# A nanobody against a bacterial cupin

An arginine stands on one strand of the target, a bacterial Cupin type-2 domain-containing protein, offering both a positive charge and backbone hydrogen bonds. A nanobody lies against this strand. All structures and outcomes here come from computation, not experiment.

Target: MKLFDLQEFAKFGSDKPFRELLFDSPNLRVLNFNFEPGQEMPVHSHPGDSEVALLILEGEGMFTGGAQDVPARAGVLQIMPVSQPHGLKAKTRLRLLVFIAPTL

Starting nanobody: QVQLVETGGGLVQAGGSLRLSCATSGFDLDDYIVGWYRQAPGKERELVASIANGDMTRYADSVKGRFTISRDNAKNTISLEMNSLKPDDTAVYYCNILDAFGIGPSNWGQGTQVTVSS

Folding the sequences together gives this model.
């Protein structure tokens, strides 16, 4: 059993989003990304059968990569195949939890 | 193509210390997440320590307070200082990297063997 308390003081990067690897096994990878306003996860995709889930922990922004941008806010969860274009733009300070399963 | 070479393993008594090194191919290490992993006989590979941009580090509970991960950007190396070693730390240790999206290479290196005798 692994336990993570994500309520500790969050860190943010000035040039690039802050990134942190929480857990990494053959079946599951968990990362935390924290954004200052205007920072983004550029639209991308990756070959393979894995799925990615994006959970907004705090803040507001837009999910990108689809036909139109979709509002993202705390508590919203987006799940898609890694092969489907996806990204995120932060409007406010934003904390994101990312799950990839199985790992790539 | 990213290349990672692990060194520094060996045989050590319980309570002893080792320093592992991971030599990289000269990329800007701050653009990647680097992890040290270990695989004991008959077990799956597990994440032991990681370092990301802004020198953010994280450790598995089993090694907190005993292991320290660090980077030297001038030498393009990531180190794992292991103190107060225990027989349960016996494993092959690997380093690996993830890109800005959390995606890693498909290949693992050969690793470096750490053996801790009682």
């Amino acid at each position: 059993m692994k336990l993570f308390d994500l309520q500790e003081f969050a860190k943010f990067g000035s040039d690039k989003p802050f990134r942190e690897l929480l857990f990494d096994s053959p079946n599951l990878r968990v990362l935390n990304f924290n954004f200052e306003p205007g920072q983004e996860m550029p639209v991308h995709s990756h070959p393979g059968d894995s799925e990615v889930a994006l959970l907004i922990l705090e803040g507001e922004g837009m999910f990108t990569g689809g036909a139109q941008d979709v509002p993202a806010r705390a508590g919203v969860l987006q799940i898609m195949p890694v092969s489907q274009p996806h990204g995120l733009k932060a409007k406010t300070r934003l904390r994101l939890l990312v799950f990839i399963a199985p790992t790539l | 193509q990213v290349q990672l070479v692990e060194t520094g393993g060996g045989l050590v008594q319980a309570g002893g210390s080792l320093r592992l090194s991971c030599a990289t191919s000269g990329f800007d290490l701050d653009d990647y997440i680097v992890g040290w992993y270990r695989q004991a006989p008959g077990k799956e590979r597990e994440l032991v320590a990681s370092i990301a941009n802004g020198d953010m580090t994280r450790y598995a509970d089993s090694v907190k307070g005993r292991f320290t991960i660090s980077r030297d950007n001038a030498k393009n190396t990531i180190s794992l200082e292991m103190n107060s070693l225990k027989p349960d730390d016996t494993a092959v240790y690997y380093c690996n990297i993830l890109d800005a999206f959390g995606i890693g290479p498909s290949n693992w290196g050969q690793g470096t063997q750490v053996t801790v005798s009682s």

Numbering is sequential along each chain, not by an antibody scheme. Each round mutates the incumbent, the best binder so far.

## CDR3 and its neighbouring loops

Q: Round 1 changes N to A at position 53, L to Y at 98 and I to T at 103. Is this variant predicted to bind more strongly?

A: No, it appears far weaker. The binder's N53 hydrogen-bonds to the backbone of target P17 and R19, the central arginine. Binder L98 packs on target L21 and R29, and binder I103 on target H46 and L104. The variant cannot be placed reliably, so no mutation can be singled out.

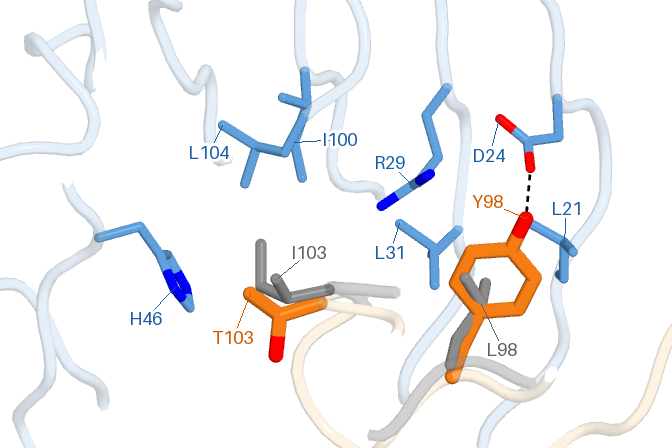
L to Y at 98 and I to T at 103 near target L21, R29, H46 and L104, with old side chains gray, new ones orange and target residues blue. Dashes in these pictures mark polar contacts in a single prediction; only those that persist from model to model count as bonds in the text.

Q: Round 2, true or false: L to Y at position 98, F to L at 101 and G to R at 102 weaken predicted binding.

A: True. Tyrosine trades target L21 for L31, leucine leaves target M41 and H44 for P17, R19 and P42, and position 102 moves its backbone bonding from target R29 to H44 and H46. CDR1 also loses contacts with target R19, so the rearrangement may cost more than it gains.

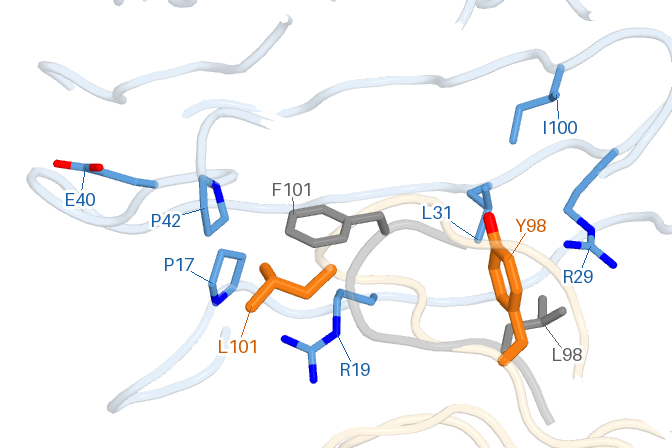
F to L at 101 and L to Y at 98 near target R19, R29, L31 and P42.

Q: Round 3 makes D to S at position 31, R to K at 58 and L to F at 98. Which is predicted to bind more tightly, variant or incumbent?

A: The incumbent, by far. Its D31 and R58 form salt bridges with target K16 and E20, respectively. Serine removes a charge, lysine changes another's geometry, and phenylalanine adds bulk. Without a dependable model, their shares are unknown.

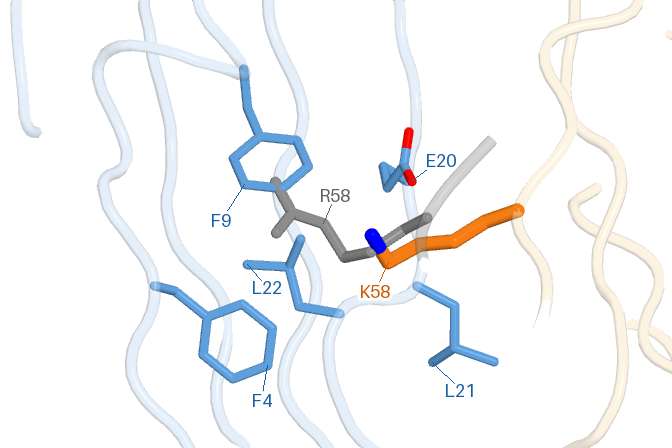
R to K at 58 near target F4, E20 and L22.

## CDR2 along the strand

Q: In round 4, what happens to predicted binding with N to S at position 53?

A: It weakens, and no convincing pose emerges. Serine is probably too short to replace the amide's bonds to the backbone of target P17 and R19.

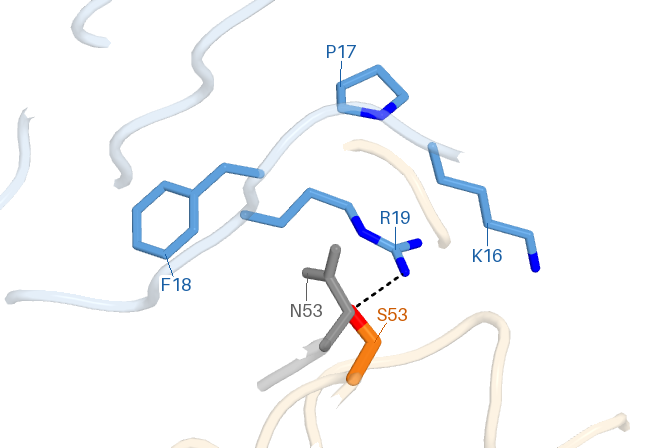
N to S at 53 near target P17 and R19.

Q: Round 5 tries R to K at position 58 alone. What is the predicted consequence?

A: Decline. Lysine still touches target E20 but loses the salt bridge and the packing on target F4 and L22. Arginine's broad, flat tip seems to matter beyond its charge.

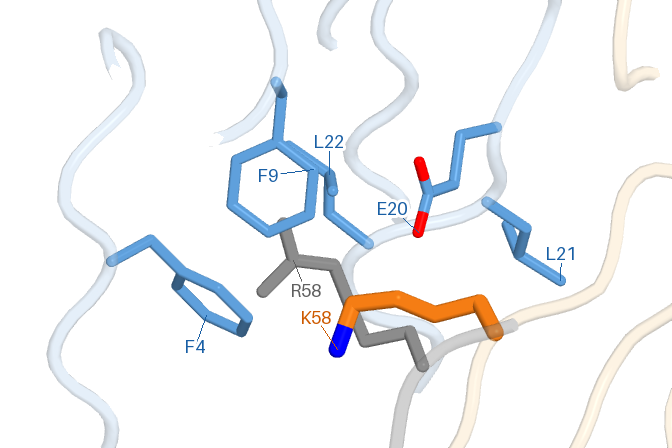
R to K at 58 beside target F4, E20 and L22.

Q: Round 6 makes A to S at position 52 and M to S at 56. Is stronger binding predicted?

A: Yes, it appears stronger. Binder A52 only grazes target R19, whereas S52 packs on target F18. Binder S56 gives up methionine's contact with target E20, keeps K11 and F18, and adds a hydrogen bond to K11. Small hydroxyl side chains may suit this partly polar surface, though neither is tested alone. Both carry forward.

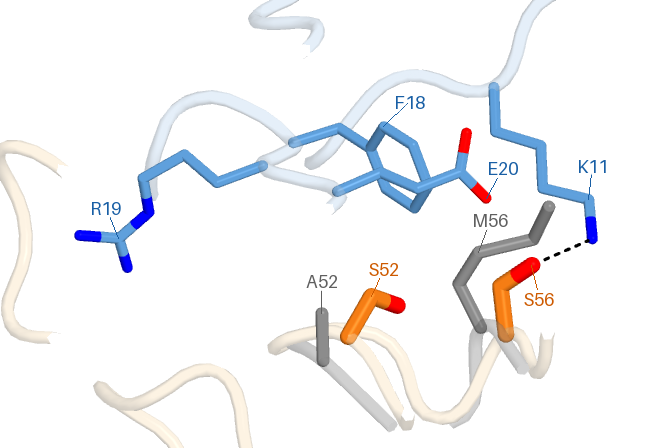
M to S at 56 and A to S at 52 near target K11, F18, R19 and E20.

Q: Round 7, true or false: S to Y at position 50, S to D at 56 and F to L at 101 weaken predicted binding.

A: True, and greatly. Tyrosine adds a hydrogen bond to target E20, and leucine reaches target F33 and H46. But aspartate hardly meets target K11 despite their opposite charges, the binder shifts, and its N53 loses a bond to the target's R19 backbone. The new contacts apparently cannot compensate.

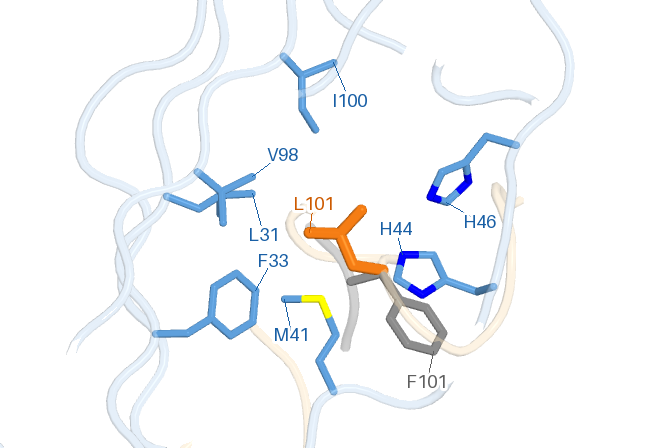
F to L at 101 near target F33, M41, H44 and H46.

## Around the arginine and the histidines

Q: Round 8 makes I to Y at position 33 and G to A at 102. Which is modelled as the tighter binder, variant or incumbent?

A: The incumbent, by a wide margin. Its I33 packs on target R19 and E20, and its G102 backbone bonds to target R29. Either larger replacement might crowd the interface, but the variant's placement is too uncertain to tell.

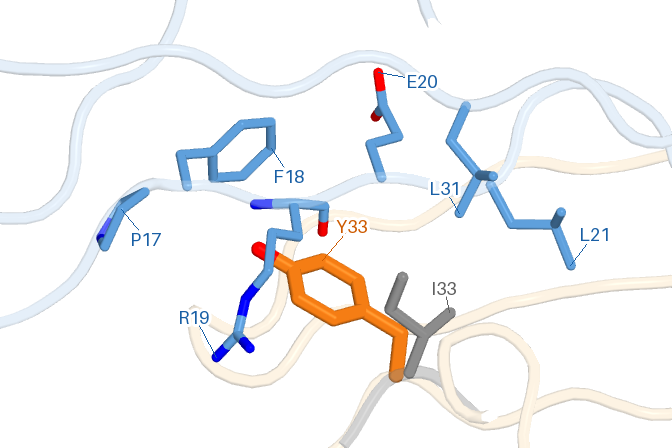
I to Y at 33, laid onto the incumbent's pose, near target R19, E20 and L21.

Q: In round 9, what happens to predicted binding with S to N at position 52, F to T at 101 and I to V at 103?

A: It is roughly unchanged, so the incumbent stays. Asparagine trades packing on target F18 for hydrogen bonds to E20 and the R19 backbone. Threonine leaves target M41 and P42 but bonds to H46, and valine keeps isoleucine's partners. Binder S50 and N53 lose bonds to the strand, so gains and losses may cancel.

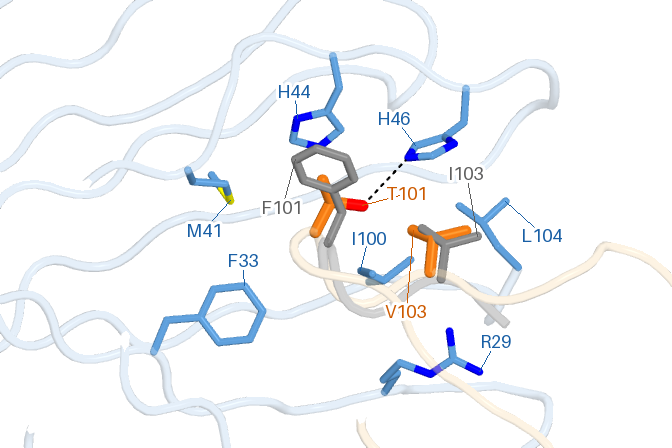
F to T at 101 and I to V at 103 near target M41, H44, H46 and L104.

Q: Round 10 makes S to M at position 52. What is the predicted consequence, in brief?

A: Steep decline. Methionine leaves target F18 for R19, E20 and L21, while binder I33 loses its packing on R19 and E20. The long chain probably displaces its neighbour.

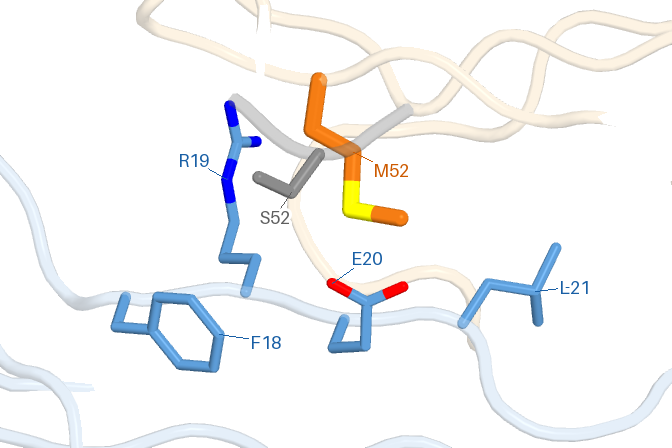
S to M at 52 near target F18, R19, E20 and L21.

Q: Round 11 makes D to A at position 31. Is this variant predicted to bind more strongly?

A: No, it appears weaker. Alanine keeps the backbone hydrogen bond to target R19 but loses the salt bridges to K16 and R19, and several CDR2 contacts disappear. This positive patch seems to want an acid.

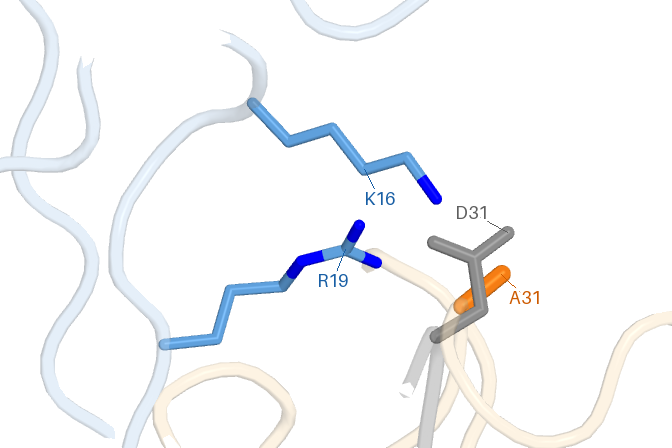
D to A at 31 near target K16 and R19.

Q: Round 12, true or false: S to A at position 56, R to K at 58 and L to Q at 98 weaken predicted binding.

A: True, severely, and no reliable pose results. Alanine lacks the hydroxyl that bonds to target K11, lysine has already fared poorly alone, and glutamine puts a polar group where leucine meets target L21. Any of them could contribute.

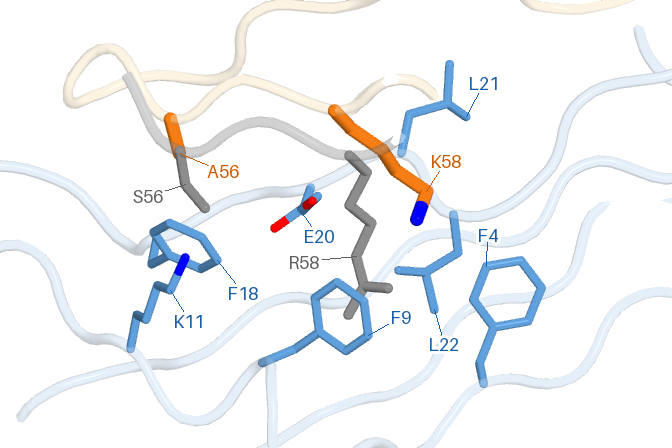
R to K at 58 and S to A at 56 near target K11, F18, E20 and L22.

Q: Round 13 makes F to M at position 101. Which is expected to bind more tightly, variant or incumbent?

A: The incumbent, by a lot. Methionine keeps target M41 and H44 and swaps P42 for F33, while binder L47, S50 and S52 lose strand contacts. Those distant losses may matter, but the local swap hardly explains so large a drop, especially as threonine is tolerated in round 9's combination.

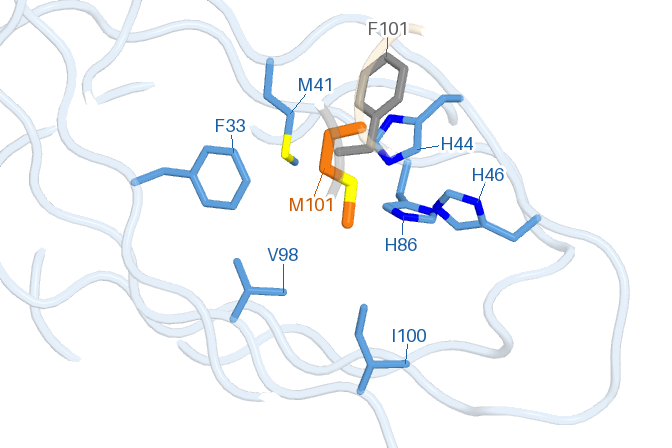
F to M at 101 near target F33, M41 and H44.

## The CDRs and their supporting residues

Q: In round 14, what happens to predicted binding with V to M at position 34?

A: It improves, and this becomes the incumbent. Neither side chain touches the target consistently, so contacts do not explain the gain. An indirect effect on CDR1 is possible.

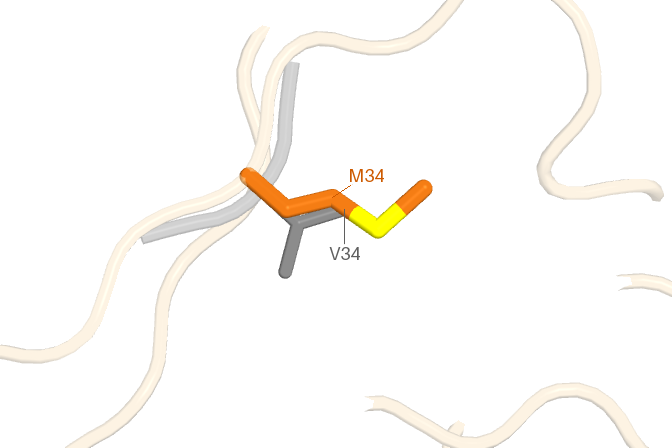
V to M at 34, with no target residue close enough to draw.

Q: Round 15 makes M to A at position 34, Y to S at 59 and I to Y at 103. What is the predicted consequence?

A: Improvement. Binder positions 34 and 59 have no steady target contact before or after. Tyrosine keeps isoleucine's packing on target H46 and L104, adds V82 and I100, and hydrogen-bonds to H86. A ring with a polar tip plausibly suits this mix of hydrophobic residues and histidines, but its effect is not isolated. All three carry forward.

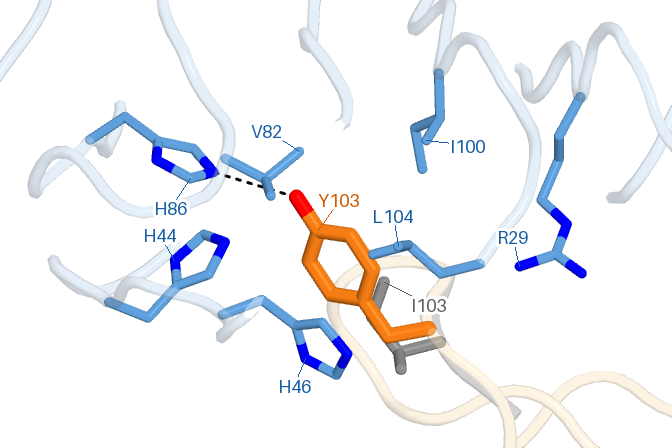
I to Y at 103 near target H46, V82, H86, I100 and L104.

Q: Round 16 makes N to E at position 53. Is stronger binding predicted?

A: No, it appears weaker. Glutamate gains a salt bridge with target R19 but loses the bond to the P17 backbone and the backbone-to-backbone bond with R19. As with serine, the result suggests that asparagine's length and hydrogen-bond donation fit best.

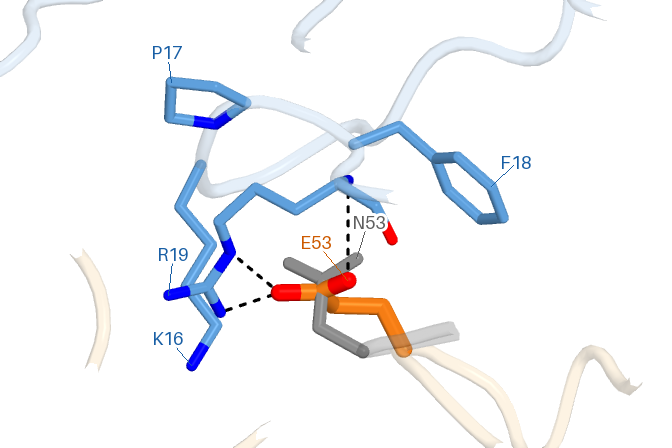
N to E at 53 near target P17, F18 and R19.

## What this target wants

The best design is round 15's, confidently modelled and predicted to bind far better than the start. It carries binder A34, S52, S56, S59 and Y103.

Final nanobody: QVQLVETGGGLVQAGGSLRLSCATSGFDLDDYIAGWYRQAPGKERELVASISNGDSTRSADSVKGRFTISRDNAKNTISLEMNSLKPDDTAVYYCNILDAFGYGPSNWGQGTQVTVSS

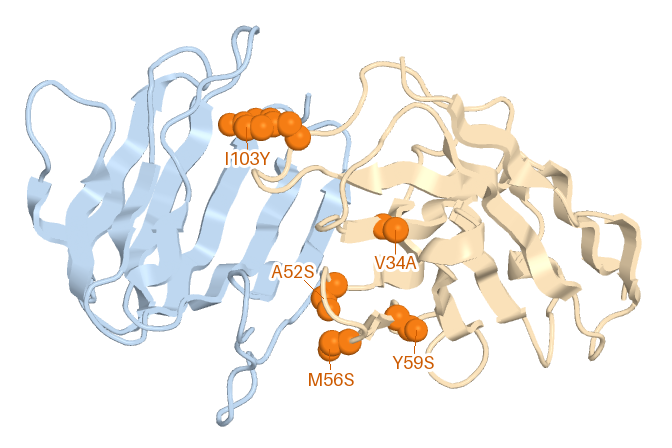
The final complex, with target pale blue, binder pale orange and side chains that differ from the start as orange spheres.

Along the target's strand, the predictions favor an acid at binder position 31 facing K16 and R19, asparagine at 53 for backbone bonds, and arginine at 58 against E20. Serines at 52 and 56 do well together beside target F18 and K11. Binder I33, Y37, L47 and S50, never varied alone, cover the target from R19 to D24.

In CDR3, the favored design keeps L98 and G102 at target R29, F101 on target M41, P42 and H44, and Y103 reaching toward target H86. The predictions argue against methionine at 52 or 101, serine or glutamate at 53, lysine at 58 and alanine at 31, and against new contacts bought at the expense of those along the strand.